Nanobody mutations at a binding site on the RelE toxin

The target is RelE, the toxin of the RelEB toxin-antitoxin system of Neorhizobium alkalisoli, possibly just one domain of it: MQTVIQTSVFLAQSKRCGLSDDEIQEIVAVIAADPEGGALMAGTGGARKLRHAREGQGKSGGYRTIHYFGGGDIPVFALAIYGKNEKGNLSKS

The starting nanobody is: QVQLQESGGGLVQAGGSLRLSCAASGSITIDNLMGWYRQAPGKEREFVAGIYGRTNTFYADSVKGRFTISRDNDTVYLQMNSLKPEDTAVYYCAALVVSEDDPADVRAYWGQGTQVTVSS

The predicted pose of the binder on its target:
């Protein structure tokens, strides 16, 4: 399991998506457990796009993350997170 | 539009030092992940060092303790000490940029490269 550093952009996007701290921690834990998971984005040197289920929903109704994985001895960076309908305001809190 | 320009490469004897610079133009900020890669002839491009923010630095095992990455806003530096012949390569600066308007739009930008040659 690798250390995951959350970028300021990732944190801002998490807030925009209305994610709770617990939901963010679960997403980060999934990335940390399998940094080579998801689809490699060609030409990026290690950025990967991964789907995440939201509580009570399948993967198609959840979130996508982009993270950087450059090797086993390097921290993983959570770069972006967005929902399927990112332009809609899904936060009701 | 991001453009990256490396400088500071050259010829140096083993045990010597060089300092590489990467000047970034456009919308690069302290919040962009930046780093250095290198490629020797006939080999794959390999990671050297990276930085996020001012203090989150990380290095390939082969350069730990010898190389130091640092950052001054839109310029990233690589201080290379105790150079060895196996450090000979073209060194590339790279940046990952995430669009605030389209978070699915993550792009990598690469410089043209600067040659480092370490003679025995």
């Amino acid at each position: 399991m690798q250390t995951v550093i959350q970028t300021s952009v990732f944190l801002a996007q998490s807030k925009r998506c209305g994610l709770s701290d617990d939901e963010i921690q679960e997403i980060v834990a999934v990335i940390a457990a399998d940094p080579e998971g998801g689809a490699l984005m060609a030409g990026t040197g290690g950025a990967r796009k991964l789907r995440h289920a939201r509580e009570g929903q399948g993967k198609s109704g959840g979130y996508r993350t982009i993270h950087y994985f450059g090797g086993g001895d390097i921290p993983v960076f959570a770069l972006a997170i967005y929902g399927k309908n990112e332009k809609g305001n899904l936060s009701k809190s | 539009q991001v453009q990256l320009q490396e400088s500071g490469g050259g010829l140096v004897q083993a045990g010597g030092s060089l300092r590489l610079s990467c000047a970034a133009s456009g919308s690069i900020t302290i919040d962009n992940l930046m780093g250095w890669y290198r490629q020797a002839p006939g080999k794959e491009r390999e990671f050297v060092a990276g930085i996020y923010g001012r203090t989150n630095t990380f290095y390939a095992d082969s350069v730990k303790g010898r190389f130091t990455i640092s950052r001054d806003n839109d310029t990233v530096y690589l201080q290379m000490n105790s150079l060895k012949p196996e450090d000979t390569a073209v060194y590339y600066c790279a940046a990952l940029v995430v669009s605030e308007d389209d978070p699915a739009d993550v792009r990598a930008y690469w410089g043209q490269g600067t040659q480092v040659t370490v003679s025995s």

The site on RelE is a largely hydrophobic face built from strand residues Ile5, Ile66, Tyr68, Phe77, Leu79 and Tyr82, bordered by a helix at Ser8 and Val9 and by loops around Thr44 and Ile74. The nanobody meets it with all three CDRs and part of its framework. Every structure and binding effect described here is computed, and none is measured.

Numbering runs sequentially along each chain, with no antibody scheme. All mutations are in the nanobody, and each mutant is built on and compared with the working design, the best one so far.

1. Ala104→Pro gives a predicted gain. In CDR3, alanine rests against only the target's Tyr82, while proline also reaches Ala80 and Leu90. The ring probably helps by covering more nonpolar surface and stiffening the loop. The pose also shifts, adding contacts with RelE's Met41, Ala47 and Asp73 and costing some with Ile5, Val9 and Thr44. This becomes the working design.

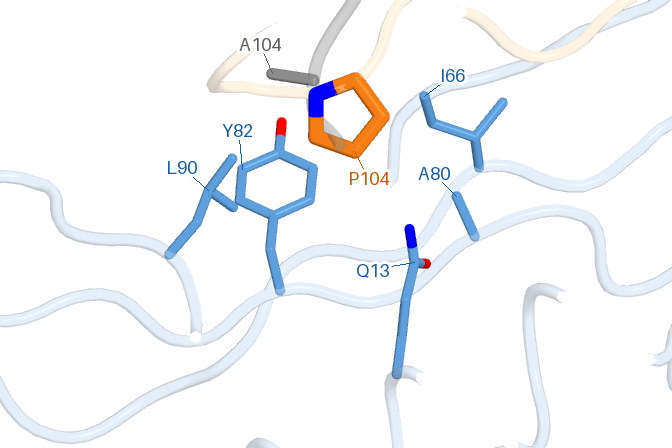
Ala104→Pro near RelE's Ala80, Tyr82 and Leu90, with the old side chain gray, the new one orange and target residues blue. Only one of the repeated predictions is pictured each time, with dashes for its possible hydrogen bonds; the text follows the consensus of the predictions, so the two can differ.

2. Asp102→Lys + Pro104→Gly + Val106→Leu leaves predicted binding about level. Position 102 stays peripheral, glycine gives up proline's packing, and Leu106 exchanges the target's Leu79 for Thr44. The nanobody settles differently, with its framework Tyr37 and Trp110 hydrogen bonding to the RelE backbone at Gly45 and Gly43. Those bonds may offset the lost packing. The working design is unchanged.

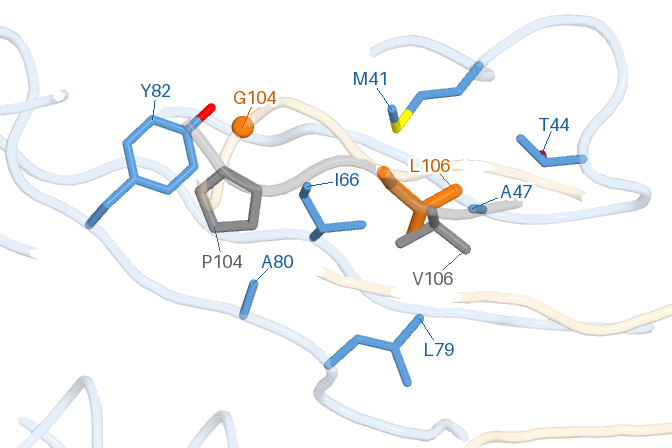
Val106→Leu and Pro104→Gly with RelE's Met41, Thr44, Ile66, Leu79 and Tyr82.

3. Val98→Met + Pro104→Phe is predicted to weaken binding. Met98 lies against the target's Leu79 just as valine does, and Phe104 keeps Ala80 and Tyr82 while swapping Leu90 for Ile66. Such similar contacts hardly explain the loss, though CDR3 may miss proline's rigidity or struggle with the added bulk. Neither mutation is kept.

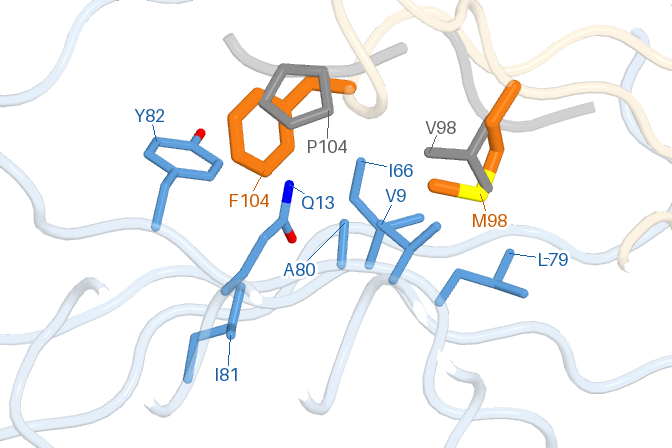
Pro104→Phe and Val98→Met beside RelE's Ile66, Leu79, Ala80 and Tyr82.

4. Leu33→Ile + Asp102→Asn comes out ahead in the prediction. Ile33, in CDR1, holds on to the target's Phe77 but lets go of Tyr68. Asp102 only grazes RelE's Leu90 and Lys92, and Asn102 has no lasting partner. The contacts offer no reason for the gain, and either mutation could be responsible. Both enter the working design.

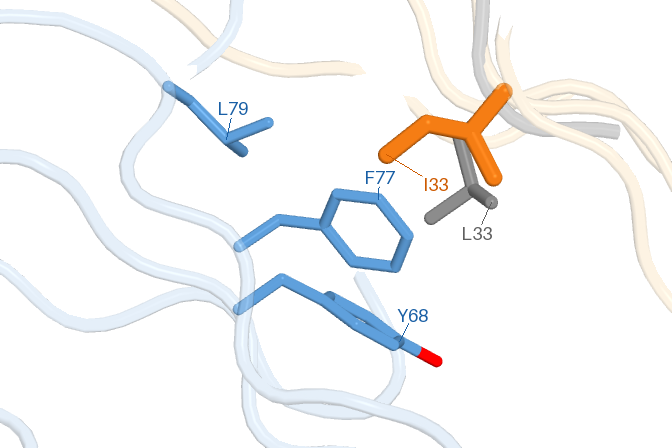
Leu33→Ile next to RelE's Tyr68, Phe77 and Leu79.

5. With Tyr52→Thr + Ala108→Trp, the result is a predicted loss. Tyr52, in CDR2, spans the target's Ile5, Thr7 and Phe77 and hydrogen bonds to the backbone of Ser8, whereas threonine reaches only Phe77. Trp108 adds packing against RelE's Tyr68 and a hydrogen bond to the Thr44 backbone. Plausibly that cannot repay the removal of so well-connected a ring, and the pair is dropped.

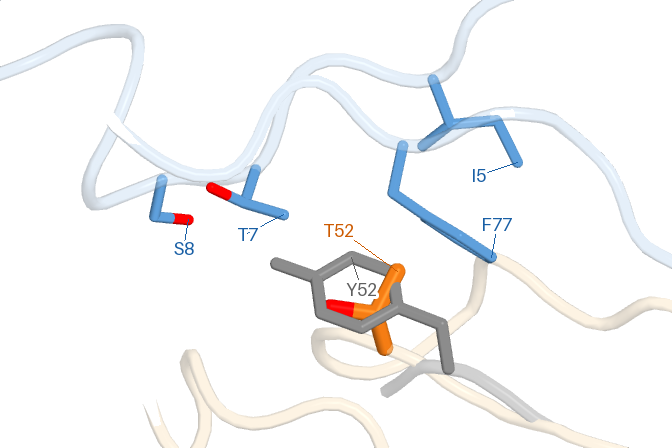
Tyr52→Thr facing RelE's Ile5, Thr7, Ser8 and Phe77.

6. Asp31→Ala + Phe58→Tyr + Val106→Leu falls far behind in the prediction. Alanine cannot make the side-chain hydrogen bond from CDR1 to the target's Ser8. Tyr58 keeps the same RelE partners but brings a hydroxyl to a hydrophobic patch, and Leu106 trades Met41 and Ile66 for Thr44. Since Leu106 also appears in the neutral mutant 2, the other two are likelier causes. None is retained.

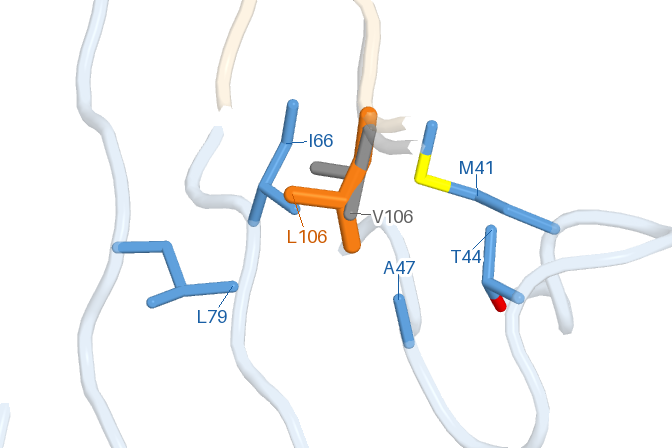
Val106→Leu among RelE's Met41, Thr44, Ala47, Ile66 and Leu79.

7. Ile33→Val + Pro103→Met brings a predicted loss. The smaller Val33 still meets the target's Phe77. In CDR3, however, Met103 loses proline's contact with RelE's Tyr82, and the neighboring Pro104 comes away from Ala80, which suggests a loop less well seated. The working design stands.

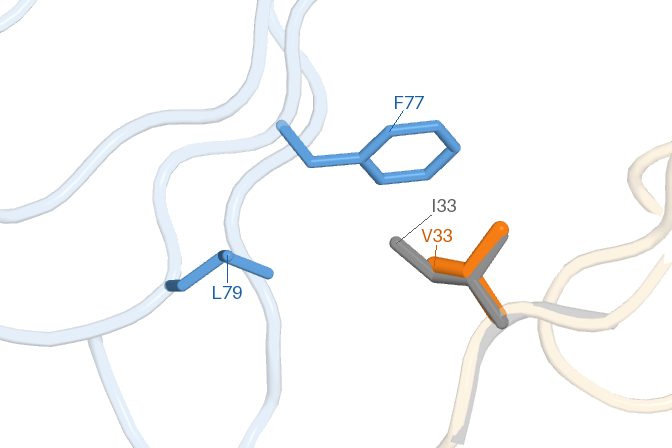
Ile33→Val near RelE's Phe77 and Leu79.

8. Pro103→Leu alone is predicted to weaken binding. Leucine lies against the target's Leu90 instead of Tyr82, so another hydrophobic contact is not an equal substitute. Proline stacks well on aromatic rings and restricts the backbone, and either property could matter here. Pro103 stays.

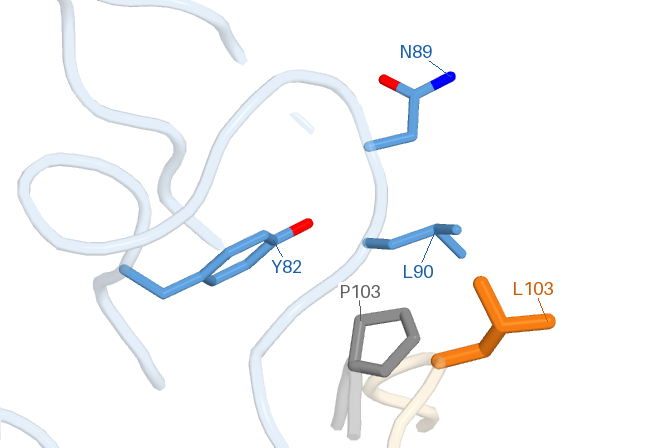
Pro103→Leu with RelE's Tyr82, Asn89 and Leu90.

9. For Phe58→Thr + Pro104→Leu, the predicted loss is large. The mutations remove the CDR2 ring that covers the target's Ile74, Pro75 and Phe77, and the proline lying against Ala80 and Tyr82. No reliable binding arrangement emerges, so the new contacts are unknown. Disturbing two separate hydrophobic patches may be too much, and the mutant is discarded.

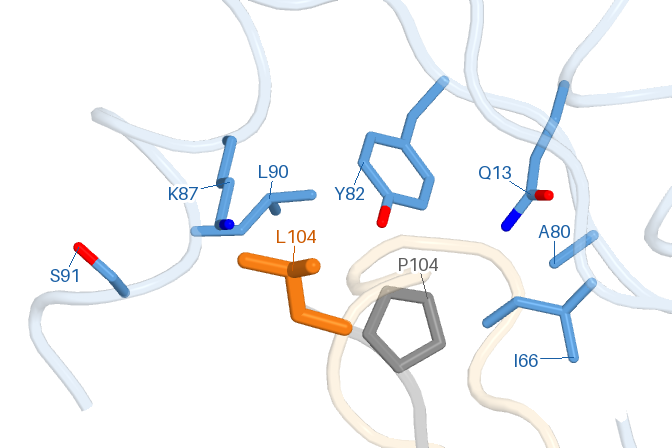
Pro104→Leu in the region of RelE's Ile66, Ala80, Tyr82 and Leu90.

10. Phe58→Pro + Leu96→Arg + Asp105→Glu is predicted to weaken binding greatly. Again the complex cannot be placed with confidence. Position 58 loses its aromatic ring, and a charge replaces the CDR3 leucine that sits against the target's Tyr68. Both look more disruptive than lengthening Asp105, which only brushes RelE's Met41. None carries forward.

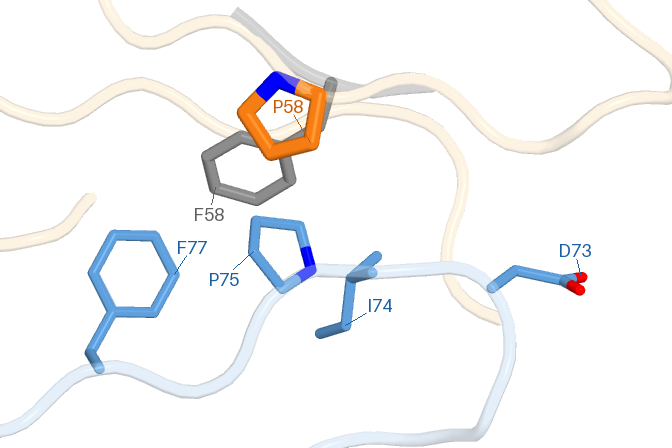
Phe58→Pro by RelE's Asp73, Ile74, Pro75 and Phe77.

11. Asp31→Asn + Thr55→Ser + Asn56→Phe makes no appreciable difference to the prediction. Asn31 preserves the hydrogen bond to the target's Ser8, so that bond apparently needs no charge, and position 55 stays off the interface. In CDR2, Phe56 turns a glancing contact with RelE's Ile5 into packing on Ile5, Pro75 and Phe77. The nanobody's Tyr52 loses Ile5, however, which may cancel the benefit. The mutant is not adopted.

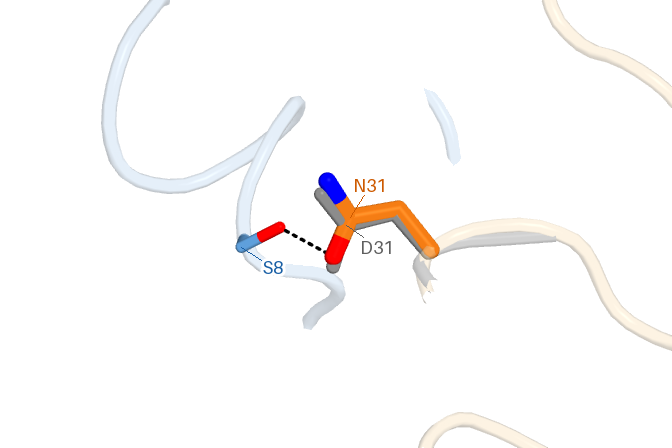
Asp31→Asn beside RelE's Ser8.

12. Ile33→Thr + Phe58→Tyr + Pro103→Ile comes out behind in the prediction. All three positions keep their target partners, including Tyr82 for Ile103, so the contacts do not account for the loss. Two new hydroxyls near RelE's Phe77 could be costly to bury, and isoleucine lacks proline's backbone constraint. The working design remains as it is.

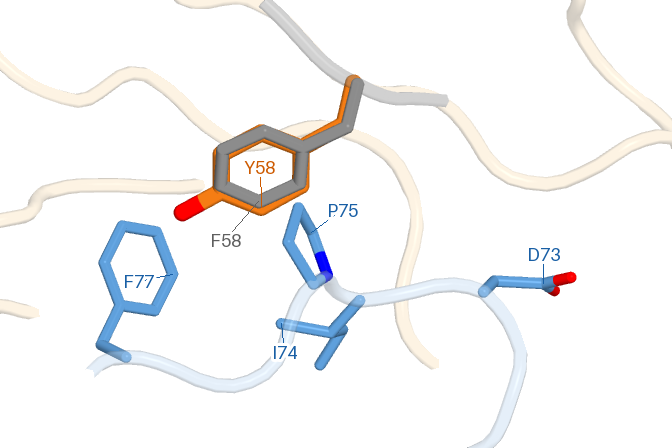
Phe58→Tyr against RelE's Ile74, Pro75 and Phe77.

13. Val98→Thr + Arg107→Thr is neutral in the prediction. Threonine is close to valine in shape and keeps the contact with the target's Leu79, while position 107 has no steady partner before or after. Both CDR3 changes seem tolerated, but they are not taken up.

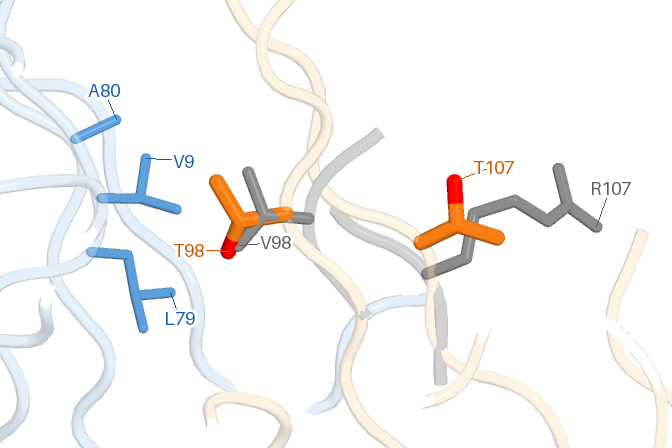
Val98→Thr and Arg107→Thr, shown with RelE's Val9, Leu79 and Ala80.

14. Ile33→Arg + Asp105→Asn produces a large predicted loss. Arg33 reaches the target's Tyr68 as well as Phe77, while Asn105 stays marginal near Met41. Elsewhere, the nanobody's Phe47 and Val106 lose RelE's Asp73 and Met41, respectively. A long, charged side chain on this hydrophobic face is the likelier problem, despite its extra contact. Both mutations are left out.

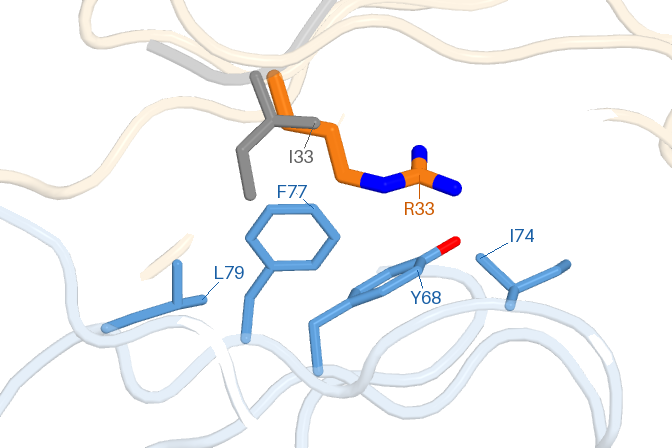
Ile33→Arg among RelE's Tyr68, Ile74, Phe77 and Leu79.

15. The prediction puts Phe58→Tyr + Pro103→Asn behind. Tyr58 again keeps its partners, but Asn103 leaves the target's Tyr82 and only skims Lys49. Pro104 slips off RelE's Ala80, as in mutant 7. Losing Pro103 could explain the result without any penalty from the tyrosine, and neither change is kept.

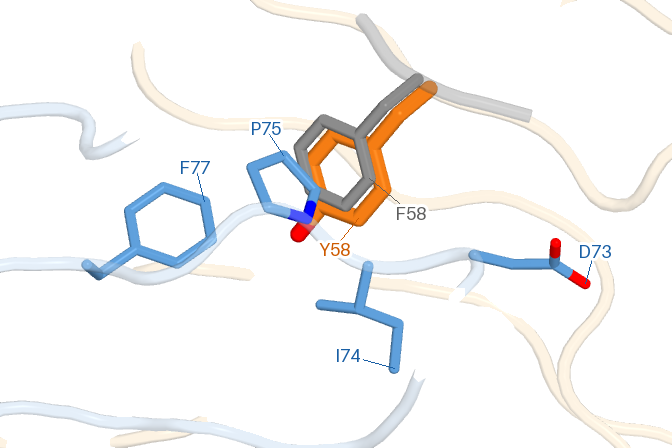
Phe58→Tyr alongside RelE's Asp73, Ile74, Pro75 and Phe77.

16. Tyr59→Gly leaves predicted binding essentially unchanged. Either residue makes only faint contact with the target's Asp73, and the nanobody's Val106 picks up Thr44. Although it adjoins Phe58 in CDR2, this ring seems to contribute little to the interface. The working design keeps its tyrosine.

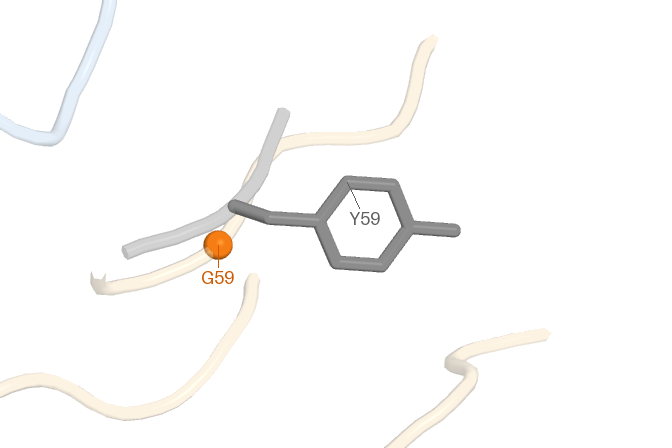
Tyr59→Gly, with no target residue close enough to draw.

17. Ile30→Leu + Asn56→Phe + Val98→Thr is predicted to strengthen binding. Position 30, in CDR1, has no steady target contact either way, but the adjacent Asp31 gains RelE's Thr7. Phe56 packs against the target's Ile5 and Pro75, this time without Tyr52 losing Ile5, while Thr98 sits only loosely by Leu79 and Ala80. The added aromatic packing is an appealing explanation, but Phe56 and Thr98 each appear in a neutral mutant, so Leu30 or the combination may matter. All three join the working design.

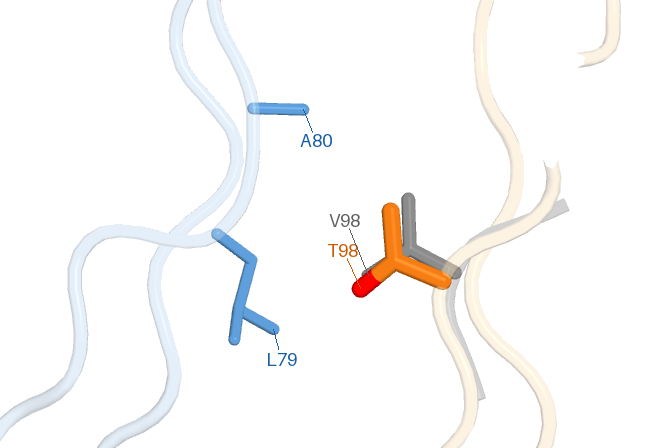
Val98→Thr next to RelE's Leu79 and Ala80.

18. Tyr59→Arg + Thr98→Lys + Val106→Tyr shows a predicted loss. Arg59 remains only marginally in touch with the target's Asp73, and Lys98 moves onto Val9. Tyr106 swaps RelE's Ala47 for Met41 and hydrogen bonds to the Leu79 backbone. Meanwhile, the nanobody's Asp31 loses its packing on the target's Thr7 and Ser8 and its hydrogen bond to the Val9 backbone. The bulkier CDR3 residues may be easing CDR1 off the helix, and the mutant is set aside.

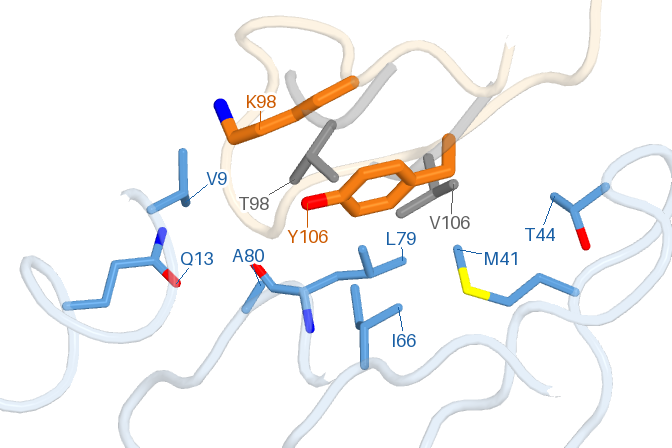
Val106→Tyr and Thr98→Lys with RelE's Val9, Met41, Ile66 and Leu79.

The best design overall is mutant 17, which carries Ile30→Leu + Leu33→Ile + Asn56→Phe + Val98→Thr + Asp102→Asn + Ala104→Pro. It comes out far ahead of the start in the prediction, with moderate confidence in the modelled interface.

Its sequence is: QVQLQESGGGLVQAGGSLRLSCAASGSITLDNIMGWYRQAPGKEREFVAGIYGRTFTFYADSVKGRFTISRDNDTVYLQMNSLKPEDTAVYYCAALVTSEDNPPDVRAYWGQGTQVTVSS

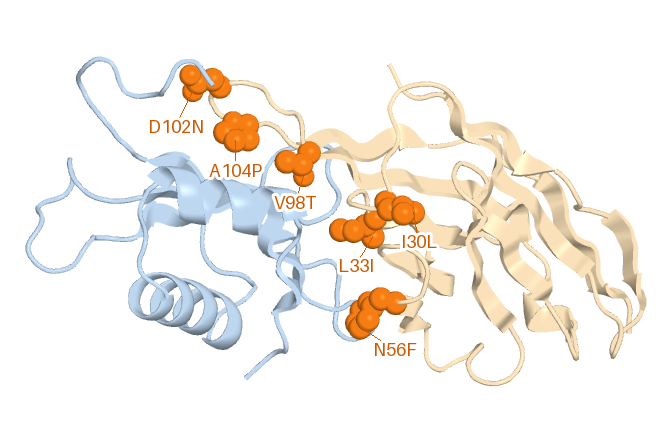
The final complex, with RelE pale blue, the nanobody pale orange and the side chains that differ from the start as orange spheres.

Against this target, the predictions favor aromatic CDR2 residues over the patch formed by RelE's Ile5, Ile74, Pro75 and Phe77: Tyr52, Phe58 and, less certainly, Phe56. In CDR3 they favor prolines at 103 and 104 against the target's Tyr82. These two preferences are the only interface ones backed by single mutations, although one mutant does absorb Gly104 in a shifted pose.

Between those patches, the favored design uses modest aliphatic side chains, with Ile33 on RelE's Phe77, Leu96 on Tyr68, and Val106 on Ala47, Ile66 and Leu79. Its polar anchors are Asp31, which hydrogen bonds to the target's Ser8 and may work equally well as asparagine, and framework Tyr37, which bonds to Tyr68. Nanobody positions 55, 59 and 107 look permissive, and 98 accepts valine or threonine.

The predictions argue against replacing Pro103 and, from combined mutants only, against changing Phe58, shrinking Tyr52, removing the hydrogen-bonding group at 31, putting arginine at 33 or 96, or placing long side chains at 98. On this face, extra contacts are often not enough for a predicted gain when they come with charge, bulk or the loss of an existing anchor.